Side-chain changes in a nanobody against a RelE/ParE family toxin

The target is a bacterial type II toxin-antitoxin system toxin of the RelE/ParE family, possibly a single domain of it: MLRWLDAALADLRAIKKYIAEENPDAARRVIASIRSETNILLNQSTIGRVGRIADTRELVMSQYPYIVAYRELNGEVQILAVVHTSRRWPEQLAKTKK

The starting binder is a nanobody (VHH): QVQLVESGGGLVQAGGSLRLSCAASGSTFSLLDMGWYRQAPGKERELVAAILRIGSATYYADSVKGRFTISRDNAKNTVYLQMNSLKPEDTAVYYCAAYNPYKNRDYWGQGTQVTVSS

In silico complex, binder last:
């Protein structure tokens, strides 16, 4: 069983909105690709790498620069977030020059 | 465009407490990772505490763990830093920062001075 948590659905909406500012058709294709590729986790929940957040895994999208963070809990695969591959983590922001 | 306004800084005795607030405007707050950073004179800016939008995951610098608590109130578009058991080495300008991971954009407040005297 695979479930998209509310935060992950919000991530998809934000990504769609961001891309659609330049190209609405591209936005739809990216979202469809992310959802389609993530379905592999129904049968192969350990295919993703160990995630940065404890007890999570990450599935790297093959066509677009996004990562799907997920976990398996009580026999359910839960999609927690969708983030850009170049996202910076909090400690990395400390080094930003202003 | 995100605007951040810090408040709550000031002078406090060692062992005391302060609560910093950071009000955000101009973008959807719930999509932002939020954090507090500090910079003392002659030192590099360092992470103090962060709270991610994902599952309220929090991170703390080792030097503040157990003493400081970060929290967020999405209804008020505000992030807080509760600072307890303050030490002179906590003296610094404290900056609120917001990060939009979808745009890879960071935003910074003007900073608020925290001074801890012996």
């Amino acid at each position: 069983m695979l479930r998209w948590l509310d935060a992950a659905l919000a991530d998809l909406r934000a990504i769609k909105k961001y891309i659609a500012e330049e190209n609405p058709d591209a936005a739809r294709r990216v979202i469809a690709s992310i959802r389609s590729e993530t379905n592999i986790l129904l049968n192969q929940s350990t295919i993703g790498r160990v995630g940065r957040i404890a007890d999570t895994r990450e599935l790297v999208m093959s066509q677009y620069p996004y990562i799907v963070a997920y976990r398996e809990l009580n026999g359910e695969v839960q999609i927690l977030a969708v983030v850009h591959t170049s996202r910076r983590w909090p400690e990395q922001l400390a080094k930003t020059k202003k | 465009q995100v605007q951040l306004v810090e408040s709550g800084g000031g002078l406090v005795q060692a062992g005391g407490s302060l609560r910093l607030s950071c009000a955000a405007s101009g973008s959807t707050f719930s999509l932002l990772d939020m954090g507090w950073y500090r910079q003392a004179p002659g030192k590099e800016r360092e992470l103090v505490a962060a709270i991610l939008r994902i599952g309220s995951a929090t991170y703390y610098a080792d030097s503040v763990k157990g003493r400081f608590t970060i929290s967020r109130d999405n209804a008020k578009n505000t992030v807080y830093l509760q600072m307890n058991s303050l030490k002179p080495e906590d003296t610094a300008v404290y900056y609120c920062a917001a990060y939009n991971p979808y745009k890879n954009r960071d935003y910074w407040g003007q900073g608020t001075q925290v001074t801890v005297s012996s």

The site centres on the target's R87–W89 loop and the helix after it, which carries P90, E91, L93 and A94. The nanobody's framework lies against that helix, while CDR3 meets the loop and a second target helix bearing D11, A14 and Y18. CDR2 touches W89 and P90 and reaches the target's strand residue A81.

Numbering runs sequentially along each chain rather than following an antibody scheme, and every change is in the binder. All structures and outcomes here are model predictions, with no experiment behind them.

1. Y to S at position 102 and N to G at position 104, both in CDR3. This mutant ranks far lower than the starting design. Y102 originally hydrogen-bonds to the target's D11 and packs against D11 and A14, while N104 hydrogen-bonds to the target's R88. The mutant cannot be placed reliably on the target. Such small replacements probably strip away CDR3's hold, though either change could be responsible.

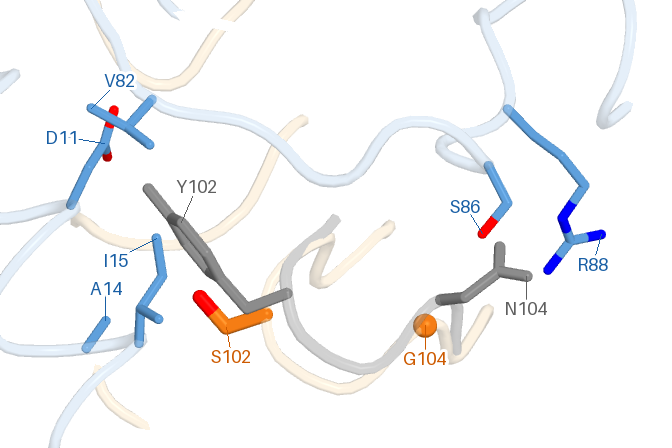
Y to S at 102 and N to G at 104, laid onto the earlier pose near target D11, A14 and R88, with old side chains gray, new ones orange and target residues blue. Dashes in these pictures mark polar contacts in a single prediction; the text goes by what most predictions agree on, which may be fewer bonds.

2. Y to Q at position 99, in CDR3. The modelled interface deteriorates sharply. The tyrosine lies against the target's R87, R88 and L93 and hydrogen-bonds to the R88 backbone. With glutamine, no dependable binding arrangement emerges. Glutamine can still make hydrogen bonds, so the likelier loss is the broad ring surface that suits leucine and the aliphatic stems of arginines.

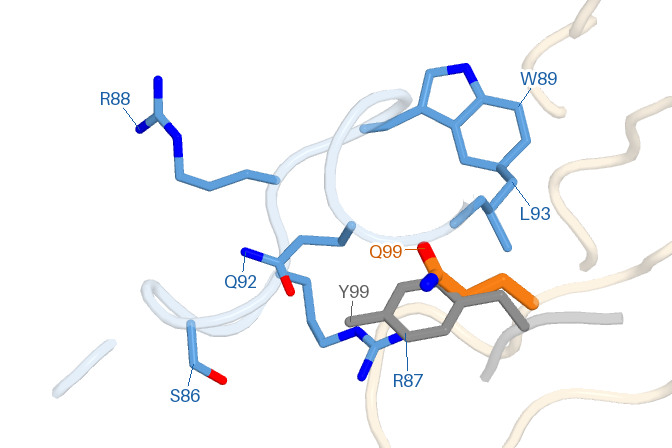
Y to Q at 99, with target R87, R88, W89 and L93.

3. Y to F at position 59, in CDR2. The ranking is essentially unchanged, and the starting design stays. The ring trades its contact with the target's P90 for one with neighbouring W89. Both are reasonable partners for an aromatic side chain, and the hydroxyl appears to add little.

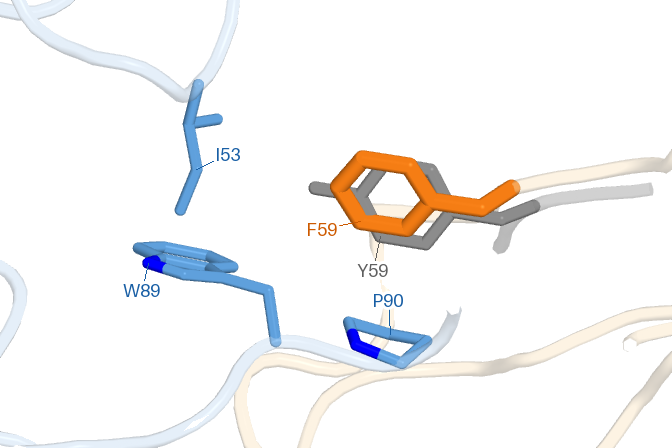
Y to F at 59, with target I53, W89 and P90.

4. D to S at position 33, in CDR1, and L to A at position 52, in CDR2. By the model, this mutant is much less likely to bind. D33 forms a salt bridge with the target's R87 in the starting design, and L52 covers the target's W89 and P90. The mutant's placement is uncertain. It gives up a charge pair and hydrophobic bulk together, so their costs cannot be separated.

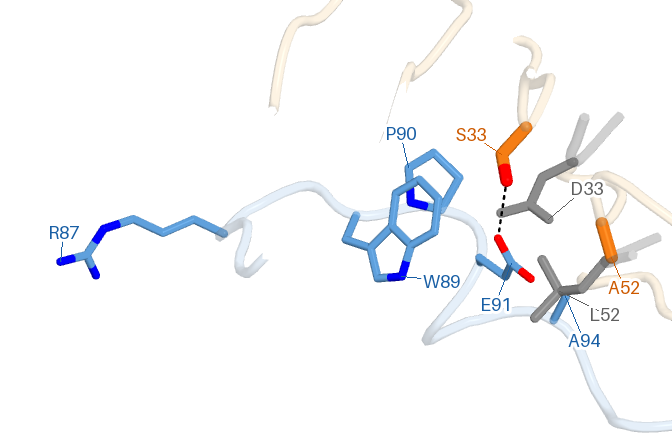
D to S at 33 and L to A at 52, with target R87, W89 and P90.

5. L to D at position 31, in CDR1, and Y to W at position 99. The result is far inferior by the score. L31 has no consistent target contact, whereas Y99 sits against the target's R87, R88 and L93. The model finds no convincing fit for the pair. Tryptophan may be too bulky for the tyrosine's space, but the new charge at 31 could also be at fault.

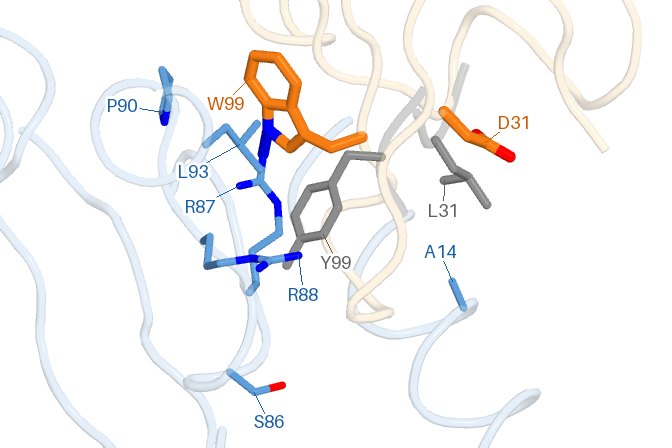
L to D at 31 and Y to W at 99, with target A14, R87, R88 and L93.

6. G to F at position 55 and S to N at position 56, both in CDR2. This mutant scores about level with the starting design and is not kept. Neither original residue touches the target consistently. F55 now reaches the target's strand residues R71 and L80, while N56 still finds no regular partner. The contacts do not explain why the extra packing brings no net gain.

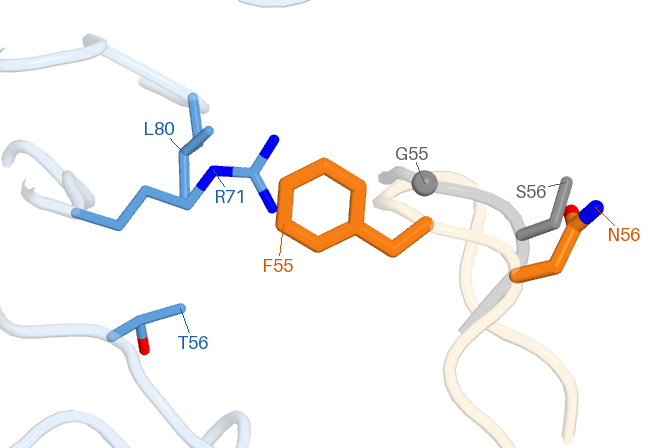
G to F at 55 and S to N at 56, with target T56, R71 and L80.

7. L to M at position 52 and I to L at position 54, both in CDR2. The mutant ranks lower. In the starting design, L52 rests on the target's W89 and P90, and I54 on its A81. After the changes, the model is unsure where the binder sits. Both replacements are hydrophobic and similar in size to the originals, which suggests that shape matters at one or both positions.

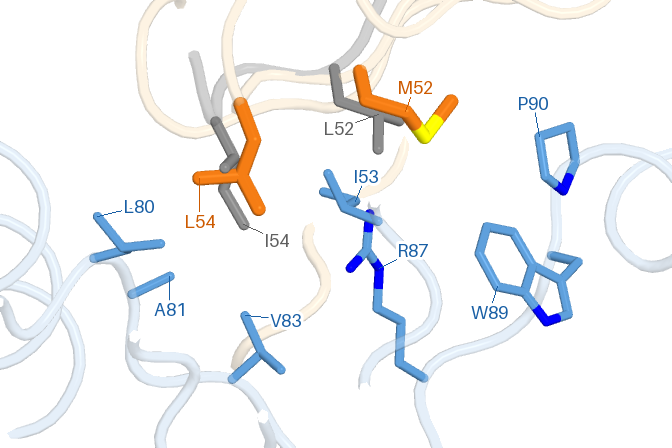
L to M at 52 and I to L at 54, with target A81, W89 and P90.

8. R to A at position 105, in CDR3. The score holds roughly steady, so the starting design remains in place. Arginine only grazes the target's R88, and alanine does the same. Neither the long side chain nor its charge seems to contribute much.

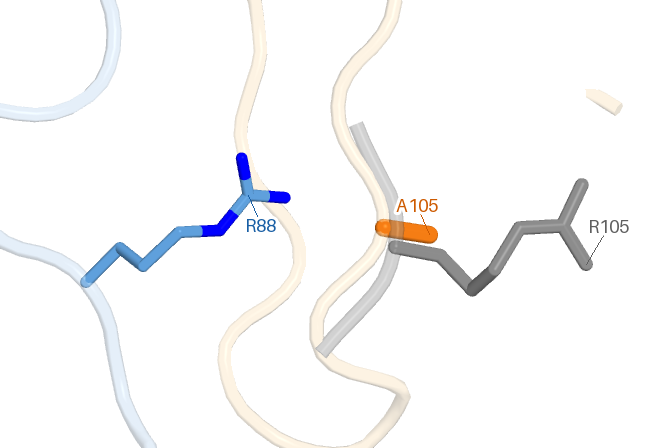
R to A at 105, with target R88.

9. G to L at position 55. The modelled interface improves greatly, making this the best design so far. Where glycine has no lasting contact, leucine packs against the target's L80, plausibly burying a hydrophobic surface that was going unused. Phenylalanine also reaches L80 in mutant 6, but without benefit. Leucine may fit better, although the accompanying change at 56 clouds that comparison. L55 is carried forward.

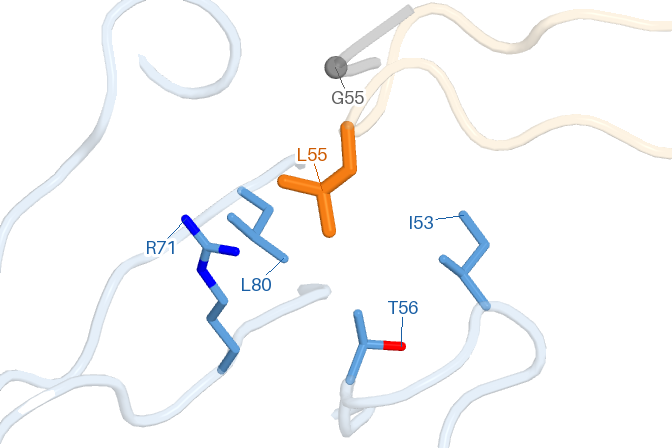
G to L at 55, with target I53, T56, R71 and L80.

10. Y to Q at position 99 and N to I at position 104. This mutant falls far below the best design so far. Q99 packs on the target's W89 in place of the tyrosine's contacts with R87, R88 and L93. I104 loses the hydrogen bonds to the target's R88 and bonds through its backbone to R87 instead. The whole binder shifts: its D33, Y37 and L47 gain contact with W89, but D33 loses its salt bridge to the target's R87 and Y37 its hold on the target's P90. The new arrangement appears to be a poor substitute.

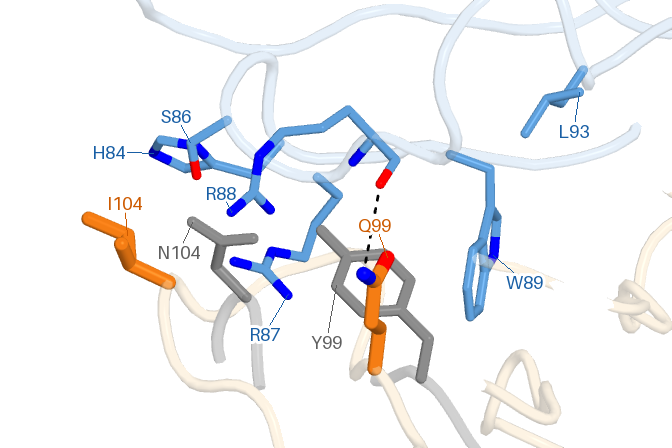
Y to Q at 99 and N to I at 104, with target R87, R88, W89 and L93.

11. Y to Q at position 99, alone on the L55 design. It is far inferior by the score. Glutamine touches the target's R88 and W89 and hydrogen-bonds to W89, giving up the tyrosine's packing on R87 and L93 and its bond to the R88 backbone. The binder slides as in mutant 10, with the same gains and losses at D33, Y37 and L47. The change at 99 is therefore enough to cause that shift, suggesting that tyrosine helps position the entire nanobody.

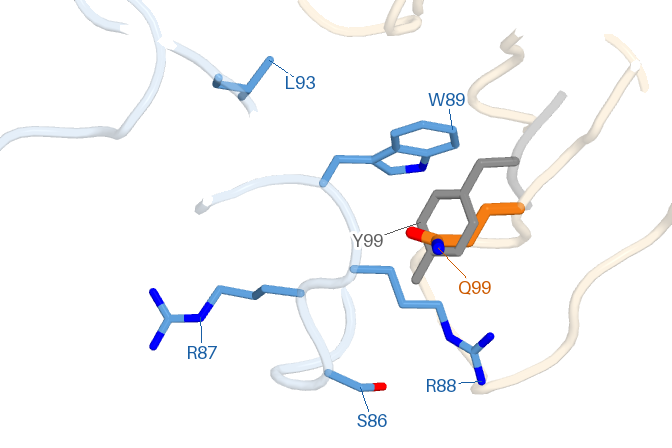
Y to Q at 99, with target R87, R88, W89 and L93.

12. Y to F at position 59 and P to V at position 101, in CDR3. The mutant ranks higher, and both changes join the best design so far. Y59 by now only brushes the target's R52 and I53, whereas F59 settles against R52. P101 skims the target's R87, whereas V101 packs on both V83 and R87. Elsewhere, binder Y99 loses contact with target R87, and binder Y102 loses a contact it has picked up with target I15. Closer nonpolar packing probably outweighs these losses. The neutral mutant 3 hints that valine matters more, but its background differs and valine is never tried alone.

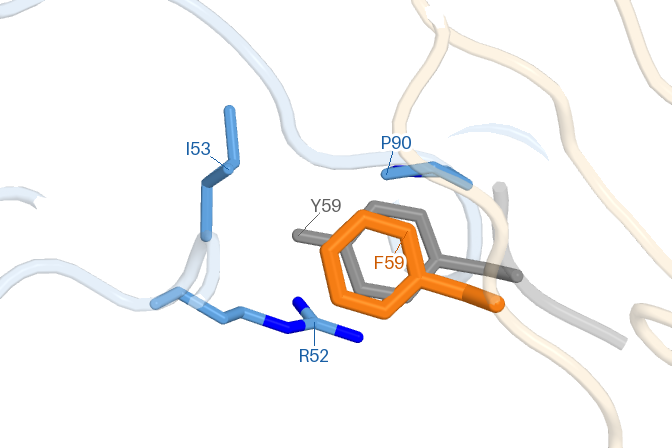
Y to F at 59, with target R52, I53 and P90.

13. Y to F at position 102. By the model, this mutant is more likely to bind, and it becomes the best design so far. Tyrosine hydrogen-bonds to the target's D11 and packs on D11 and A14. Phenylalanine gives up D11 and lies along A14, I15 and Y18. This largely hydrophobic helix face seems to reward a plain ring more than it rewards the hydrogen bond.

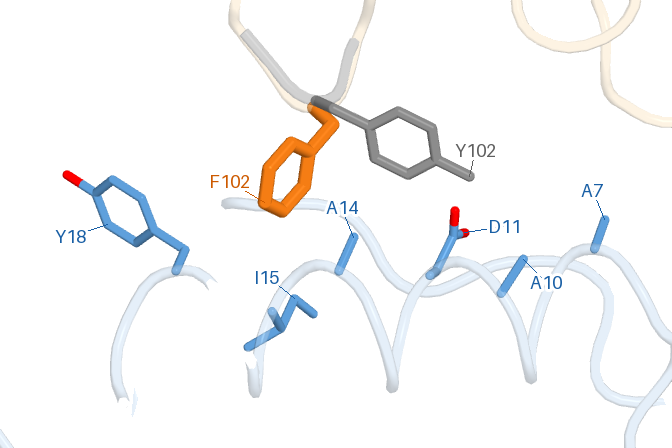
Y to F at 102, with target D11, A14, I15 and Y18.

14. Y to Q at position 99, now on the design with L55, F59, V101 and F102. The mutant is inferior by the score, and Y99 stays. This time glutamine preserves the tyrosine's packing on the target's R88 and L93 and its bond to the R88 backbone. Binder N104 loses its backbone hydrogen bond to R88, though it gains contact with target S86, and binder V101 gains a backbone-to-backbone bond with target H84. The contacts at 99 do not explain the drop, but the smaller side chain may let CDR3 settle less favorably.

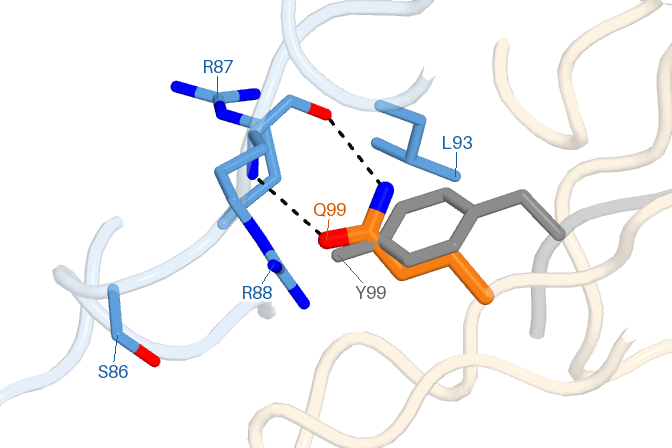
Y to Q at 99, with target S86, R87, R88 and L93.

15. Y to Q at position 99 and F to L at position 102. The modelled interface deteriorates severely. Q99 keeps the bond to the target's R88 backbone and packs on R87, R88 and W89, but leaves L93. Of the target's A14, I15 and Y18, L102 retains only I15. Binder L31 and K103 pick up A14 and Y18 respectively, while V101 again bonds to target H84 and N104 again loses its backbone bond to R88. The drop is larger than in mutant 14, suggesting that leucine covers the helix less well than a ring.

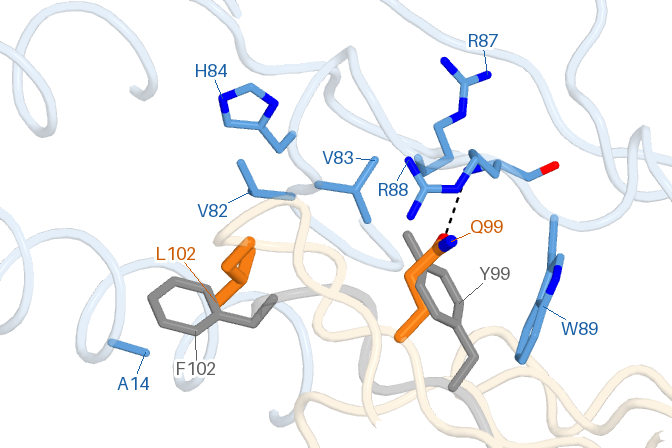
Y to Q at 99 and F to L at 102, with target A14, H84, R87, R88 and W89.

16. Y to E at position 99. This mutant ranks far lower than the best design so far. Glutamate forms a salt bridge with the target's R88, keeps the bond to its backbone and touches R87, but loses the tyrosine's packing on R88 and L93. Once more, binder V101 gains the bond to target H84 and N104 loses its backbone bond to R88. An opposite charge looks attractive beside arginines, yet it apparently cannot replace the ring's fit.

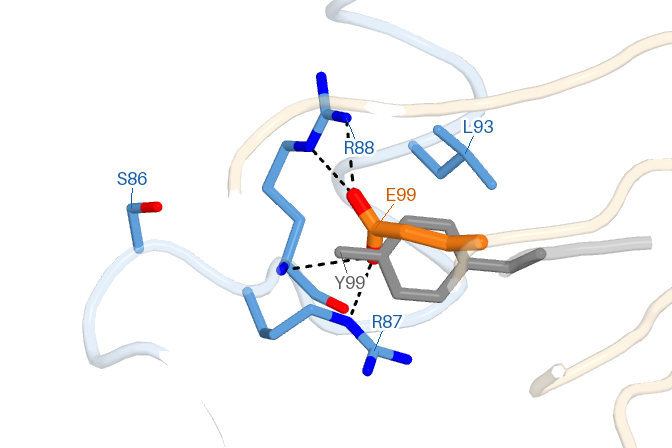
Y to E at 99, with target S86, R87, R88 and L93.

The best design overall is mutant 13, which ranks far above the start. It carries G to L at position 55, Y to F at 59, P to V at 101 and Y to F at 102, and its interface is predicted with confidence.

Its sequence is: QVQLVESGGGLVQAGGSLRLSCAASGSTFSLLDMGWYRQAPGKERELVAAILRILSATFYADSVKGRFTISRDNAKNTVYLQMNSLKPEDTAVYYCAAYNVFKNRDYWGQGTQVTVSS

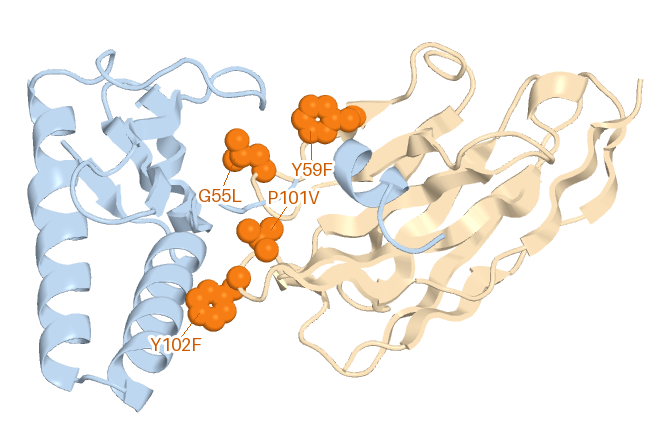
The final complex, with the target pale blue, the binder pale orange and side chains that differ from the start as orange spheres.

The predictions favor a binder that keeps its hold on the target's R88–A94 stretch. Binder position 99 needs tyrosine, packed against R88 and L93 and bonded to the R88 backbone. Polar N104 and acidic D106 also engage R88, while the framework's Y37, L47 and W108 cover the following helix. In CDR2, R53 pairs with the target's D11, and L52 and I54 are best left as they are, though they are only tried in combinations.

Around that core, the model prefers well-fitted hydrophobic side chains: leucine at 55 against the target's L80, and phenylalanine at 102 along its A14, I15 and Y18. Valine at 101 and phenylalanine at 59 are favored as a pair, meeting the target's V83, R87 and R52, while position 105 tolerates alanine. The predictions argue against glutamine or glutamate at 99, offer no support for tryptophan there, and discourage giving up the ring at 102, even when new contacts appear in exchange.